The binder, a nanobody, covers a helical surface of the nucleotide exchange factor GrpE from a Chloroflexota bacterium. This surface is rich in charged side chains, with small or nonpolar residues lying between them.

Target sequence: MPDQQNDLRATEESIQRDADTLKRLEEEKTDLDPRDARVDRISEQVEEVAKGLRDKAVAERELSHEI

Starting nanobody: QVQLQESGGGLVQAGGSLTLSCAVSGLIEHIDSMGWFRQAPGKEREFVAAIYGPGGNTYYTDSVKGRFTISRDNAKNTVFLQMNSLKPEDTAVYYCAASWLVLRSGLGRADYYNYWGQGTQVTVSS

Here is the predicted structure of the unmutated complex.
């Protein structure tokens, strides 16, 4: 199943990219005044990335069982 | 969050061509798949084309193969659908869609996509 192996590798790379995005977003919040309106906006972005990470982790596990 | 904005729809005579564009903004690093769907009056929304993964692999529904081309310009965060040899049966509202997943088996399913544009009308007259 070469297609499933390619999807697994792409999913793992996507997870790694999301991890980097989360790190960047949290670092941006640390640099802001806690009362800055951007803190809430960035936290919403963190929440959205985390939802995607959950779905990607499920997909990764399912793909690994098929190989 | 991610926002999608379609443009390029319109009225065209059969045999003509149109290019649809989908501008992507927001948390674009989060997106791994893009697709086009269409919905004609009284019908269910149907898959047209998708582009996914770092290699830019493309997939098409059978009725558009050889006539439509999906492409991506990463520098402009824009996805295109080049539609050639248009037929009256291509008349529909065309929707851009995006997903955070990179699973080939899901590309043709509407529930695979997390974000949707508002749609752009394409009308092909005979």
């Amino acid at each position: 199943m070469p297609d499933q192996q390619n999807d697994l590798r792409a999913t793992e790379e996507s997870i790694q990219r999301d991890a980097d995005t989360l790190k960047r977003l949290e670092e941006e919040k640390t640099d802001l005044d806690p009362r800055d309106a951007r803190v809430d906006r960035i936290s919403e972005q963190v929440e959205e990335v985390a939802k995607g990470l959950r779905d990607k982790a499920v997909a990764e596990r399912e793909l690994s069982h098929e190989i | 969050q991610v926002q999608l904005q379609e443009s390029g729809g319109g009225l065209v005579q059969a045999g003509g061509s149109l290019t649809l564009s989908c501008a992507v903004s927001g948390l674009i690093e989060h997106i791994d798949s893009m697709g086009w769907f269409r919905q004609a009056p009284g019908k269910e929304r149907e898959f047209v084309a998708a582009i996914y993964g770092p290699g830019g692999n493309t997939y098409y529904t059978d009725s558009v193969k050889g006539r439509f081309t999906i492409s991506r310009d990463n520098a402009k965060n824009t996805v295109f659908l080049q539609m050639n040899s248009l037929k009256p049966e291509d008349t529909a509202v065309y929707y851009c869609a995006a997903s955070w997943l990179v699973l080939r088996s899901g590309l043709g399913r509407a529930d695979y996509y997390n974000y949707w544009g508002q749609g752009t009308q394409v009308t092909v007259s005979s």

Residues are numbered sequentially along each chain, without an antibody numbering scheme. All structures and outcomes here come from computation, not measurement. Each round changes the template, the best design so far, and is judged against it.

## Round 1

D32Y/V102Q/Y115F scores far below the template and yields no reliable pose. In the template, CDR1 Asp32 pairs with target Arg17 and Lys56 and hydrogen-bonds to Ser14. In CDR3, Val102 rests on target Ala10 and Thr11, while Tyr115 hydrogen-bonds to target Glu48. A bulky ring at 32 or a polar group at 102 may fit poorly, but the effects cannot be separated.

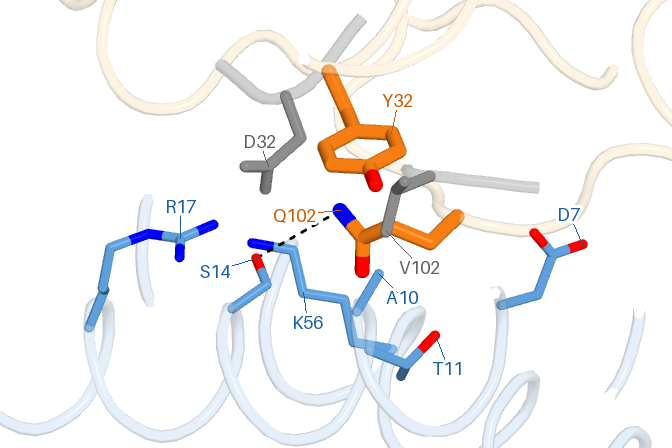
V102Q and D32Y near target Ala10, Thr11, Ser14, Arg17 and Lys56, with old side chains gray, new ones orange and target residues blue. The close-ups each come from a single predicted structure, whose polar contacts are dashed; some don't hold up in repeat predictions, and the text doesn't count them.

## Round 2

S33A/W100L/R104A is predicted to weaken binding greatly, and its placement is uncertain. Binder Ser33 has no stable contact, but Trp100 lies across target Lys51, Gly52, Asp55 and Lys56, hydrogen-bonding to Asp55. Leucine offers neither that broad face nor a side-chain donor. Alanine at 104 also gives up a salt bridge to target Asp3.

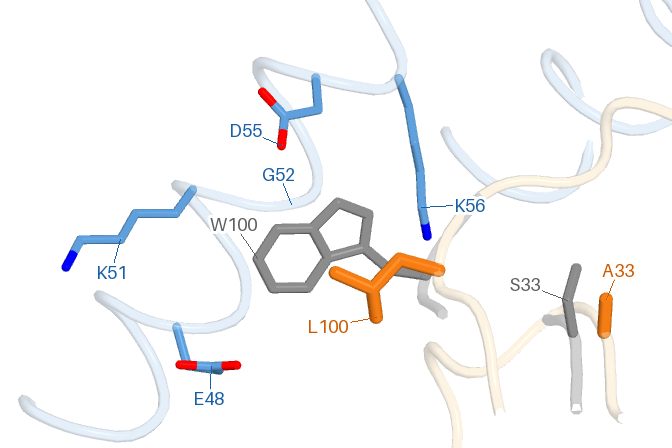
W100L and S33A, with target Lys51, Gly52, Asp55 and Lys56.

## Round 3

With L103I/Y115N, the modelled interface deteriorates. No dependable pose emerges, so only the old contacts offer clues. CDR3 Leu103 fits against target Ala59 and Leu63, where isoleucine's earlier branching may be awkward. Asparagine at 115 removes the ring lying against target Glu48.

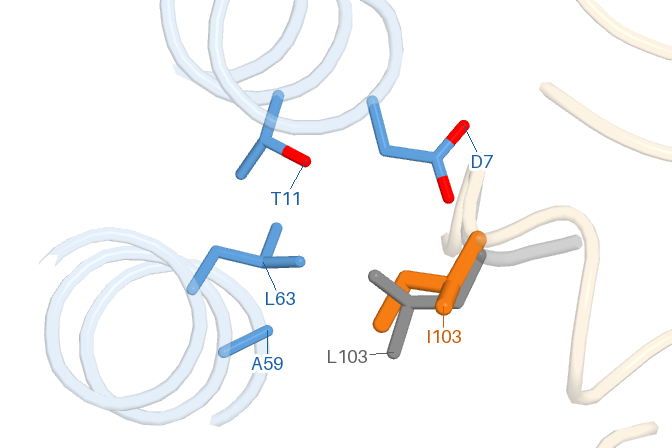
L103I beside target Ala59 and Leu63.

## Round 4

L27S/Y115V is predicted to be strongly deleterious, and the binder's position is unresolved. CDR1 Leu27 covers target Val49, and Tyr115 leans on target Glu48. Both replacements are smaller, so lost packing is a plausible cause.

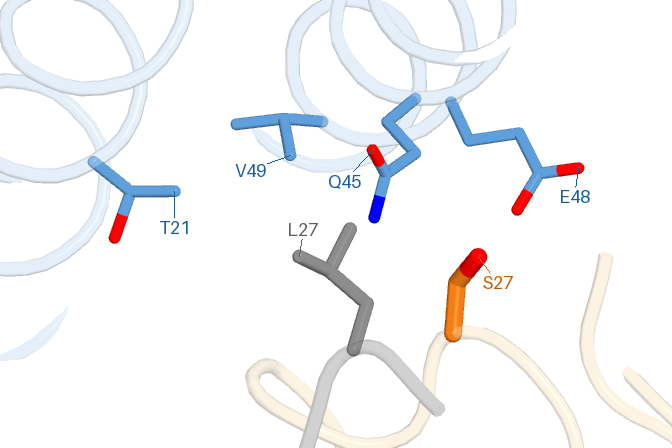
L27S near target Gln45, Glu48 and Val49.

## Round 5

D32N/R104T/A110L is predicted to stabilize the complex and becomes the template. Binder Asn32 hydrogen-bonds to target Ser14 and Arg17 in place of aspartate's charged pairing. Thr104 loses the salt bridge to target Asp3, but keeps the backbone hydrogen bond to Asp7 and adds one through its side chain. CDR3 position 110 makes no lasting contact before or after. No single change can take the credit, but the old salt bridges appear dispensable.

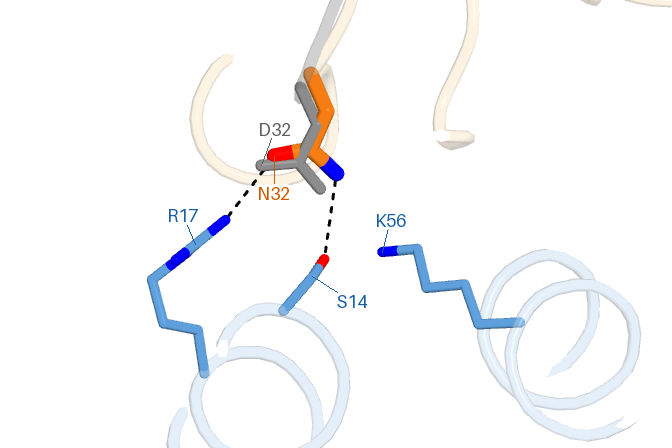
D32N with target Ser14, Arg17 and Lys56.

## Round 6

N114H is predicted to be neutral, and the template stands. CDR3 Asn114 has no persistent target contact, and histidine only grazes target Asp55, probably too lightly to matter.

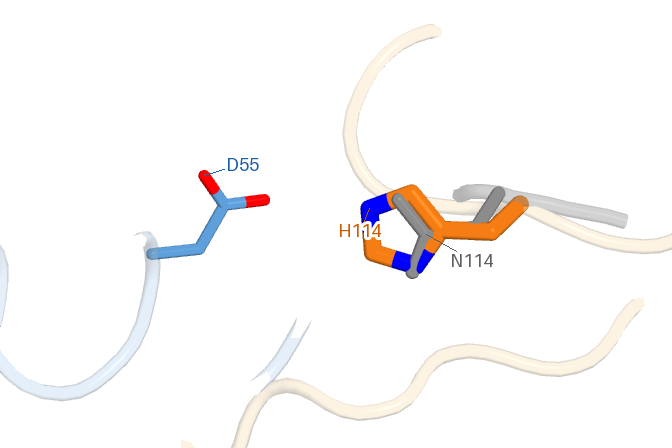
N114H near target Asp55.

## Round 7

L101G/V102I/T104I scores below the template, without a trustworthy pose. Glycine removes the CDR3 side chain lying on target Asp55 and Lys56 and may loosen the loop. Isoleucine adds bulk at 102, by target Ala10 and Thr11, and at 104 lacks the hydroxyl that bonds to target Asp7.

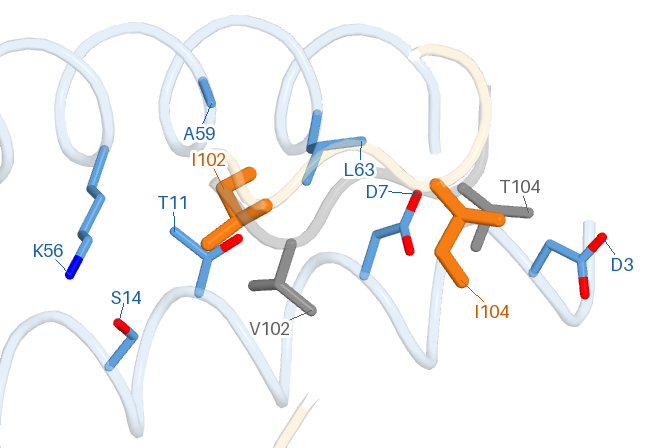
V102I and T104I, with target Asp3, Asp7 and Thr11.

## Round 8

Y52N/L101Y/L103I is predicted to destabilize the complex severely, and no placement is convincing. CDR2 Tyr52 only brushes target Asp7 in this template. Suspicion therefore falls more on the CDR3 leucines, whose replacements may fit poorly against target Asp55, Lys56, Ala59 and Leu63.

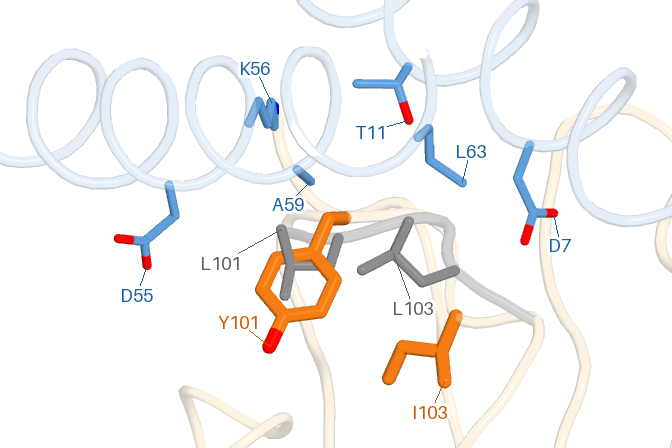
L101Y and L103I laid onto the earlier design's pose, with target Asp55, Lys56, Ala59 and Leu63.

## Round 9

N114Q scores above the template and is carried forward. This lone change lengthens a CDR3 amide side chain by one methylene. Neither residue touches the target consistently, so the contacts do not explain the gain.

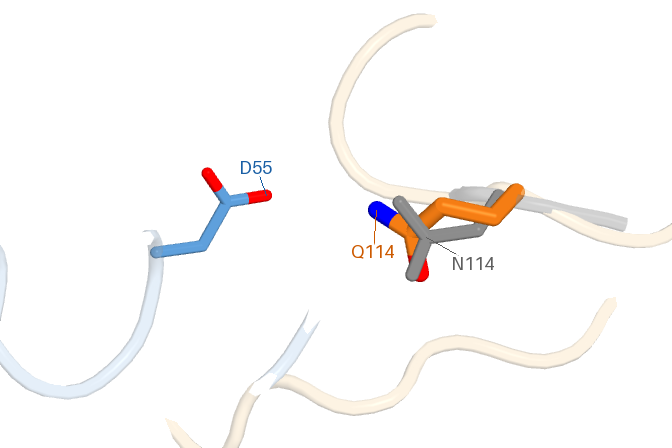
N114Q near target Asp55.

## Round 10

Y52R/D111S is predicted to weaken binding and is set aside. Binder Arg52 forms a salt bridge with target Asp7, where tyrosine now has no regular contact, and CDR3 position 111 stays clear of the target. Framework Gln1 gains a hydrogen bond to target Glu44. However, binder Leu101 and Thr104 lose their packing against target Asp55 and Asp3, respectively, which may outweigh the new bonds.

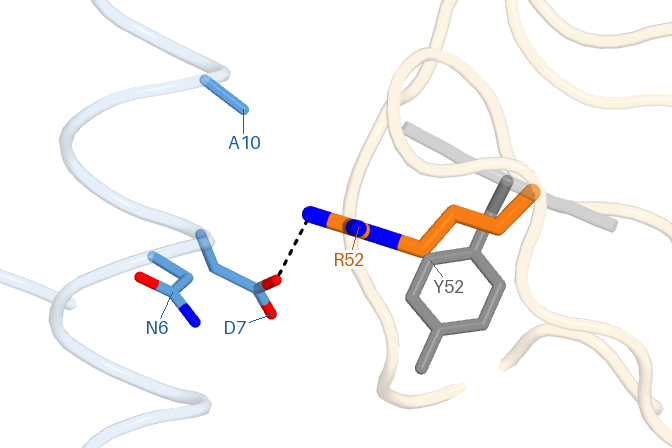
Y52R with target Asn6, Asp7 and Ala10.

## Round 11

The modelled interface deteriorates sharply with E29S/V102E/T104K, leaving the pose undetermined. Serine cannot keep the salt bridge from CDR1 Glu29 to target Arg24. Glutamate replaces the valine resting on target Ala10 and Thr11, where a charge may be costly to bury. Lysine at 104 could complement the nearby target aspartates, but sacrifices threonine's short reach to Asp7.

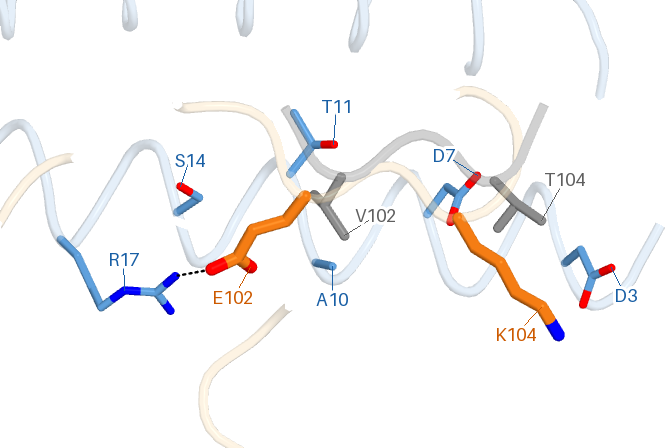
V102E and T104K near target Asp3, Asp7, Ala10 and Thr11.

## Round 12

V102R/L103I/T104N scores far below the template and cannot be placed with confidence. These consecutive CDR3 positions normally meet target Ala10 and Thr11, Ala59 and Leu63, and Asp3 and Asp7, respectively. Arginine may be too long and polar for valine's site, though either accompanying change could contribute.

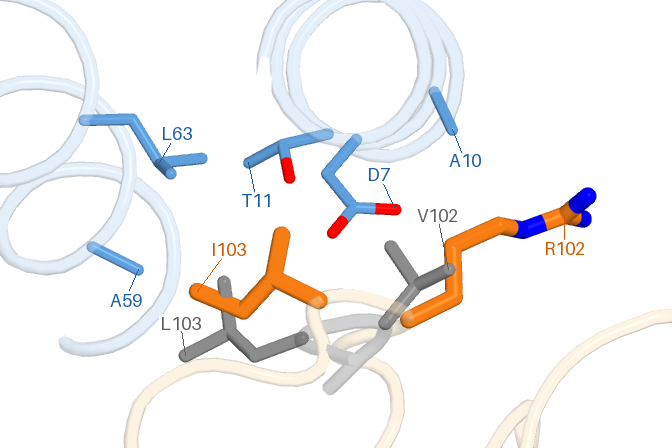
L103I and V102R, with target Ala10, Thr11, Ala59 and Leu63.

## Round 13

S33D/Y52R/D111S is predicted to be beneficial, giving a new template. Binder Arg52 again pairs with target Asp7, while Glu29 gains packing against target Thr21 and Leu101 against target Lys56. Positions 33 and 111 make no sustained target contact. Only S33D distinguishes this variant from round 10, so it accounts for the reversal in this background. The effect is presumably indirect; CDR1 Asp33 might help position Arg52, but the contacts do not establish this.

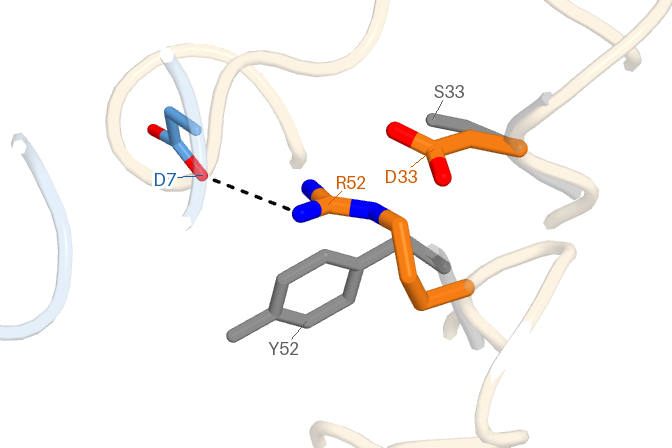
Y52R and S33D, with target Asp7.

## Round 14

With E29Q/Y115F, the modelled interface improves, and both changes join the template. Binder Gln29 gives up the salt bridge to target Arg24 and only skims that residue, Arg17 and Thr21. Phe115 keeps its ring against target Glu48 but loses the hydrogen bond. CDR1 His30 now bonds to Glu48, while binder Leu27 leaves target Val49. Removing the hydroxyl may free Glu48 for histidine, although neither change is tested alone.

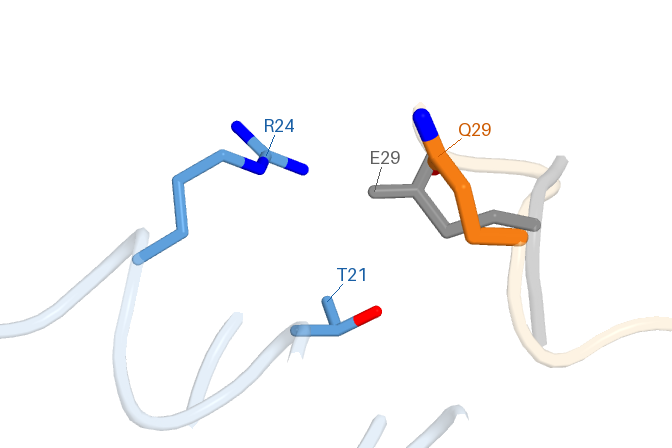
E29Q beside target Thr21 and Arg24.

## Round 15

N32D/W100D/L110P is predicted to be highly deleterious, with no credible pose. Aspartate at 32 is compatible with the starting pose, which makes the other changes likelier causes. Asp100 removes the broad tryptophan ring and would put a negative charge near target Asp55. Proline at 110 could distort CDR3 without touching the target.

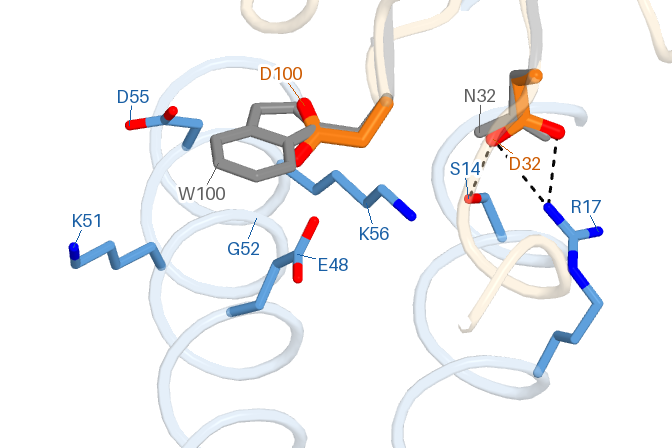
W100D and N32D, with target Ser14, Arg17, Lys51, Gly52, Asp55 and Lys56.

## Round 16

H30T is predicted to destabilize the complex. Threonine preserves the backbone hydrogen bond to target Lys56, but loses histidine's hydrogen bond to Glu48 and its packing against Glu48 and Val49. Binder Pro54 picks up a contact with target Ala10, apparently too little to compensate. This single change suggests that histidine's reach and ring both matter here.

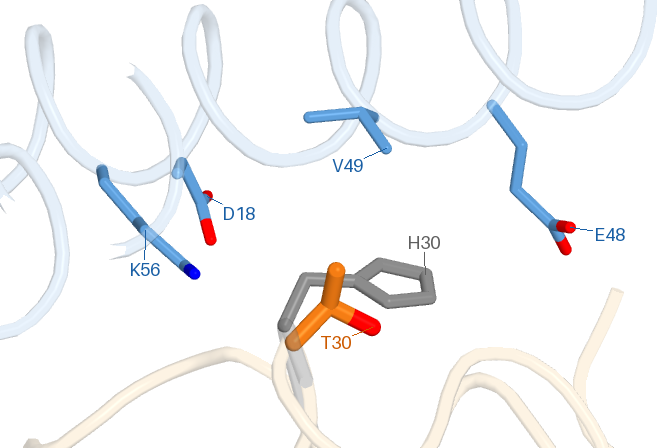
H30T with target Glu48, Val49 and Lys56.

## Round 17

L101I/V102P/F115Y scores far below the template. Binder Ile101 touches target Asp55 but no longer Lys56, while Pro102 meets Thr11 as well as Ala10. Tyr115 regains its hydrogen bond to target Glu48, and binder His30 shifts from Glu48 to target Asp18 and Gly52. Binder Leu27 returns to target Val49. The exchange supports the idea that Tyr115 and His30 compete for Glu48, but these contacts do not readily explain so large a decline.

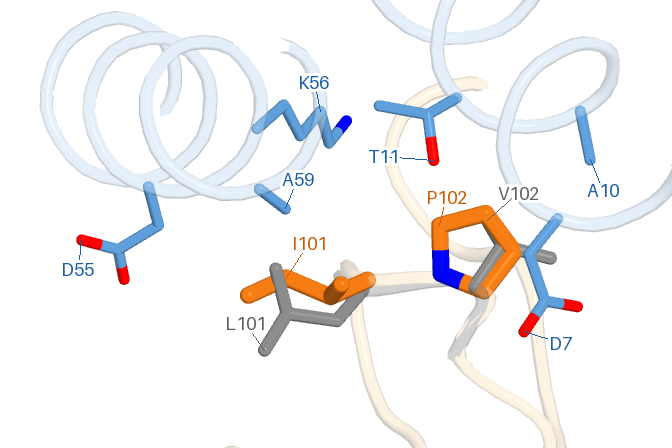
V102P and L101I near target Ala10, Thr11, Asp55 and Lys56.

## The final design

The best design is the round 14 template, carrying E29Q/D32N/S33D/Y52R/R104T/A110L/D111S/N114Q/Y115F. It scores far above the starting nanobody, and its predicted interface is moderately confident.

Final nanobody: QVQLQESGGGLVQAGGSLTLSCAVSGLIQHINDMGWFRQAPGKEREFVAAIRGPGGNTYYTDSVKGRFTISRDNAKNTVFLQMNSLKPEDTAVYYCAASWLVLTSGLGRLSYYQFWGQGTQVTVSS

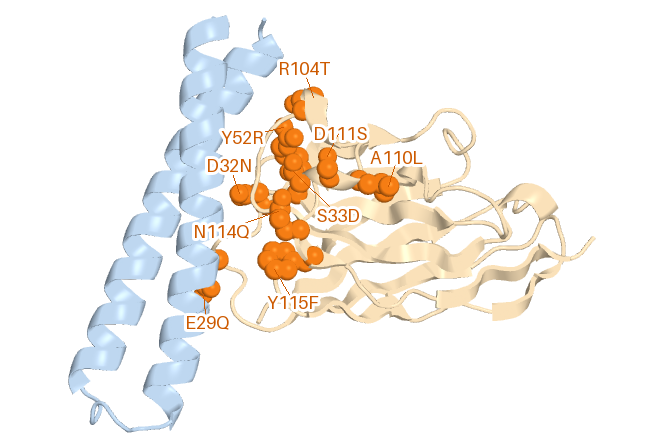
The whole final complex, with the target pale blue, the binder pale orange and side chains that differ from the start as orange spheres.

## What this target wants

The predictions favor a hydrophobic CDR3 core: Trp100 across target Lys51, Gly52, Asp55 and Lys56, Leu101 on Asp55 and Lys56, Val102 on Ala10, and Leu103 on Ala59 and Leu63. Every variant altering this stretch scores lower, even with similar side chains, although all carry several changes.

Around that core, the models favor well-placed polar groups. Binder His30 bonds to target Glu48, Asn32 to Ser14 and Arg17, and Thr104 to Asp7. Binder Phe115 supplies a ring against Glu48. Arg52 pairs with target Asp7, but appears in an improved design only alongside Asp33. Gln114 is also favored, despite lacking a steady contact.

The predictions argue against shortening His30, shrinking the ring at 100 or 115, and putting charge into the CDR3 core. They also caution against choosing residues by charge alone: on this highly charged target, improved designs repeatedly give up salt bridges.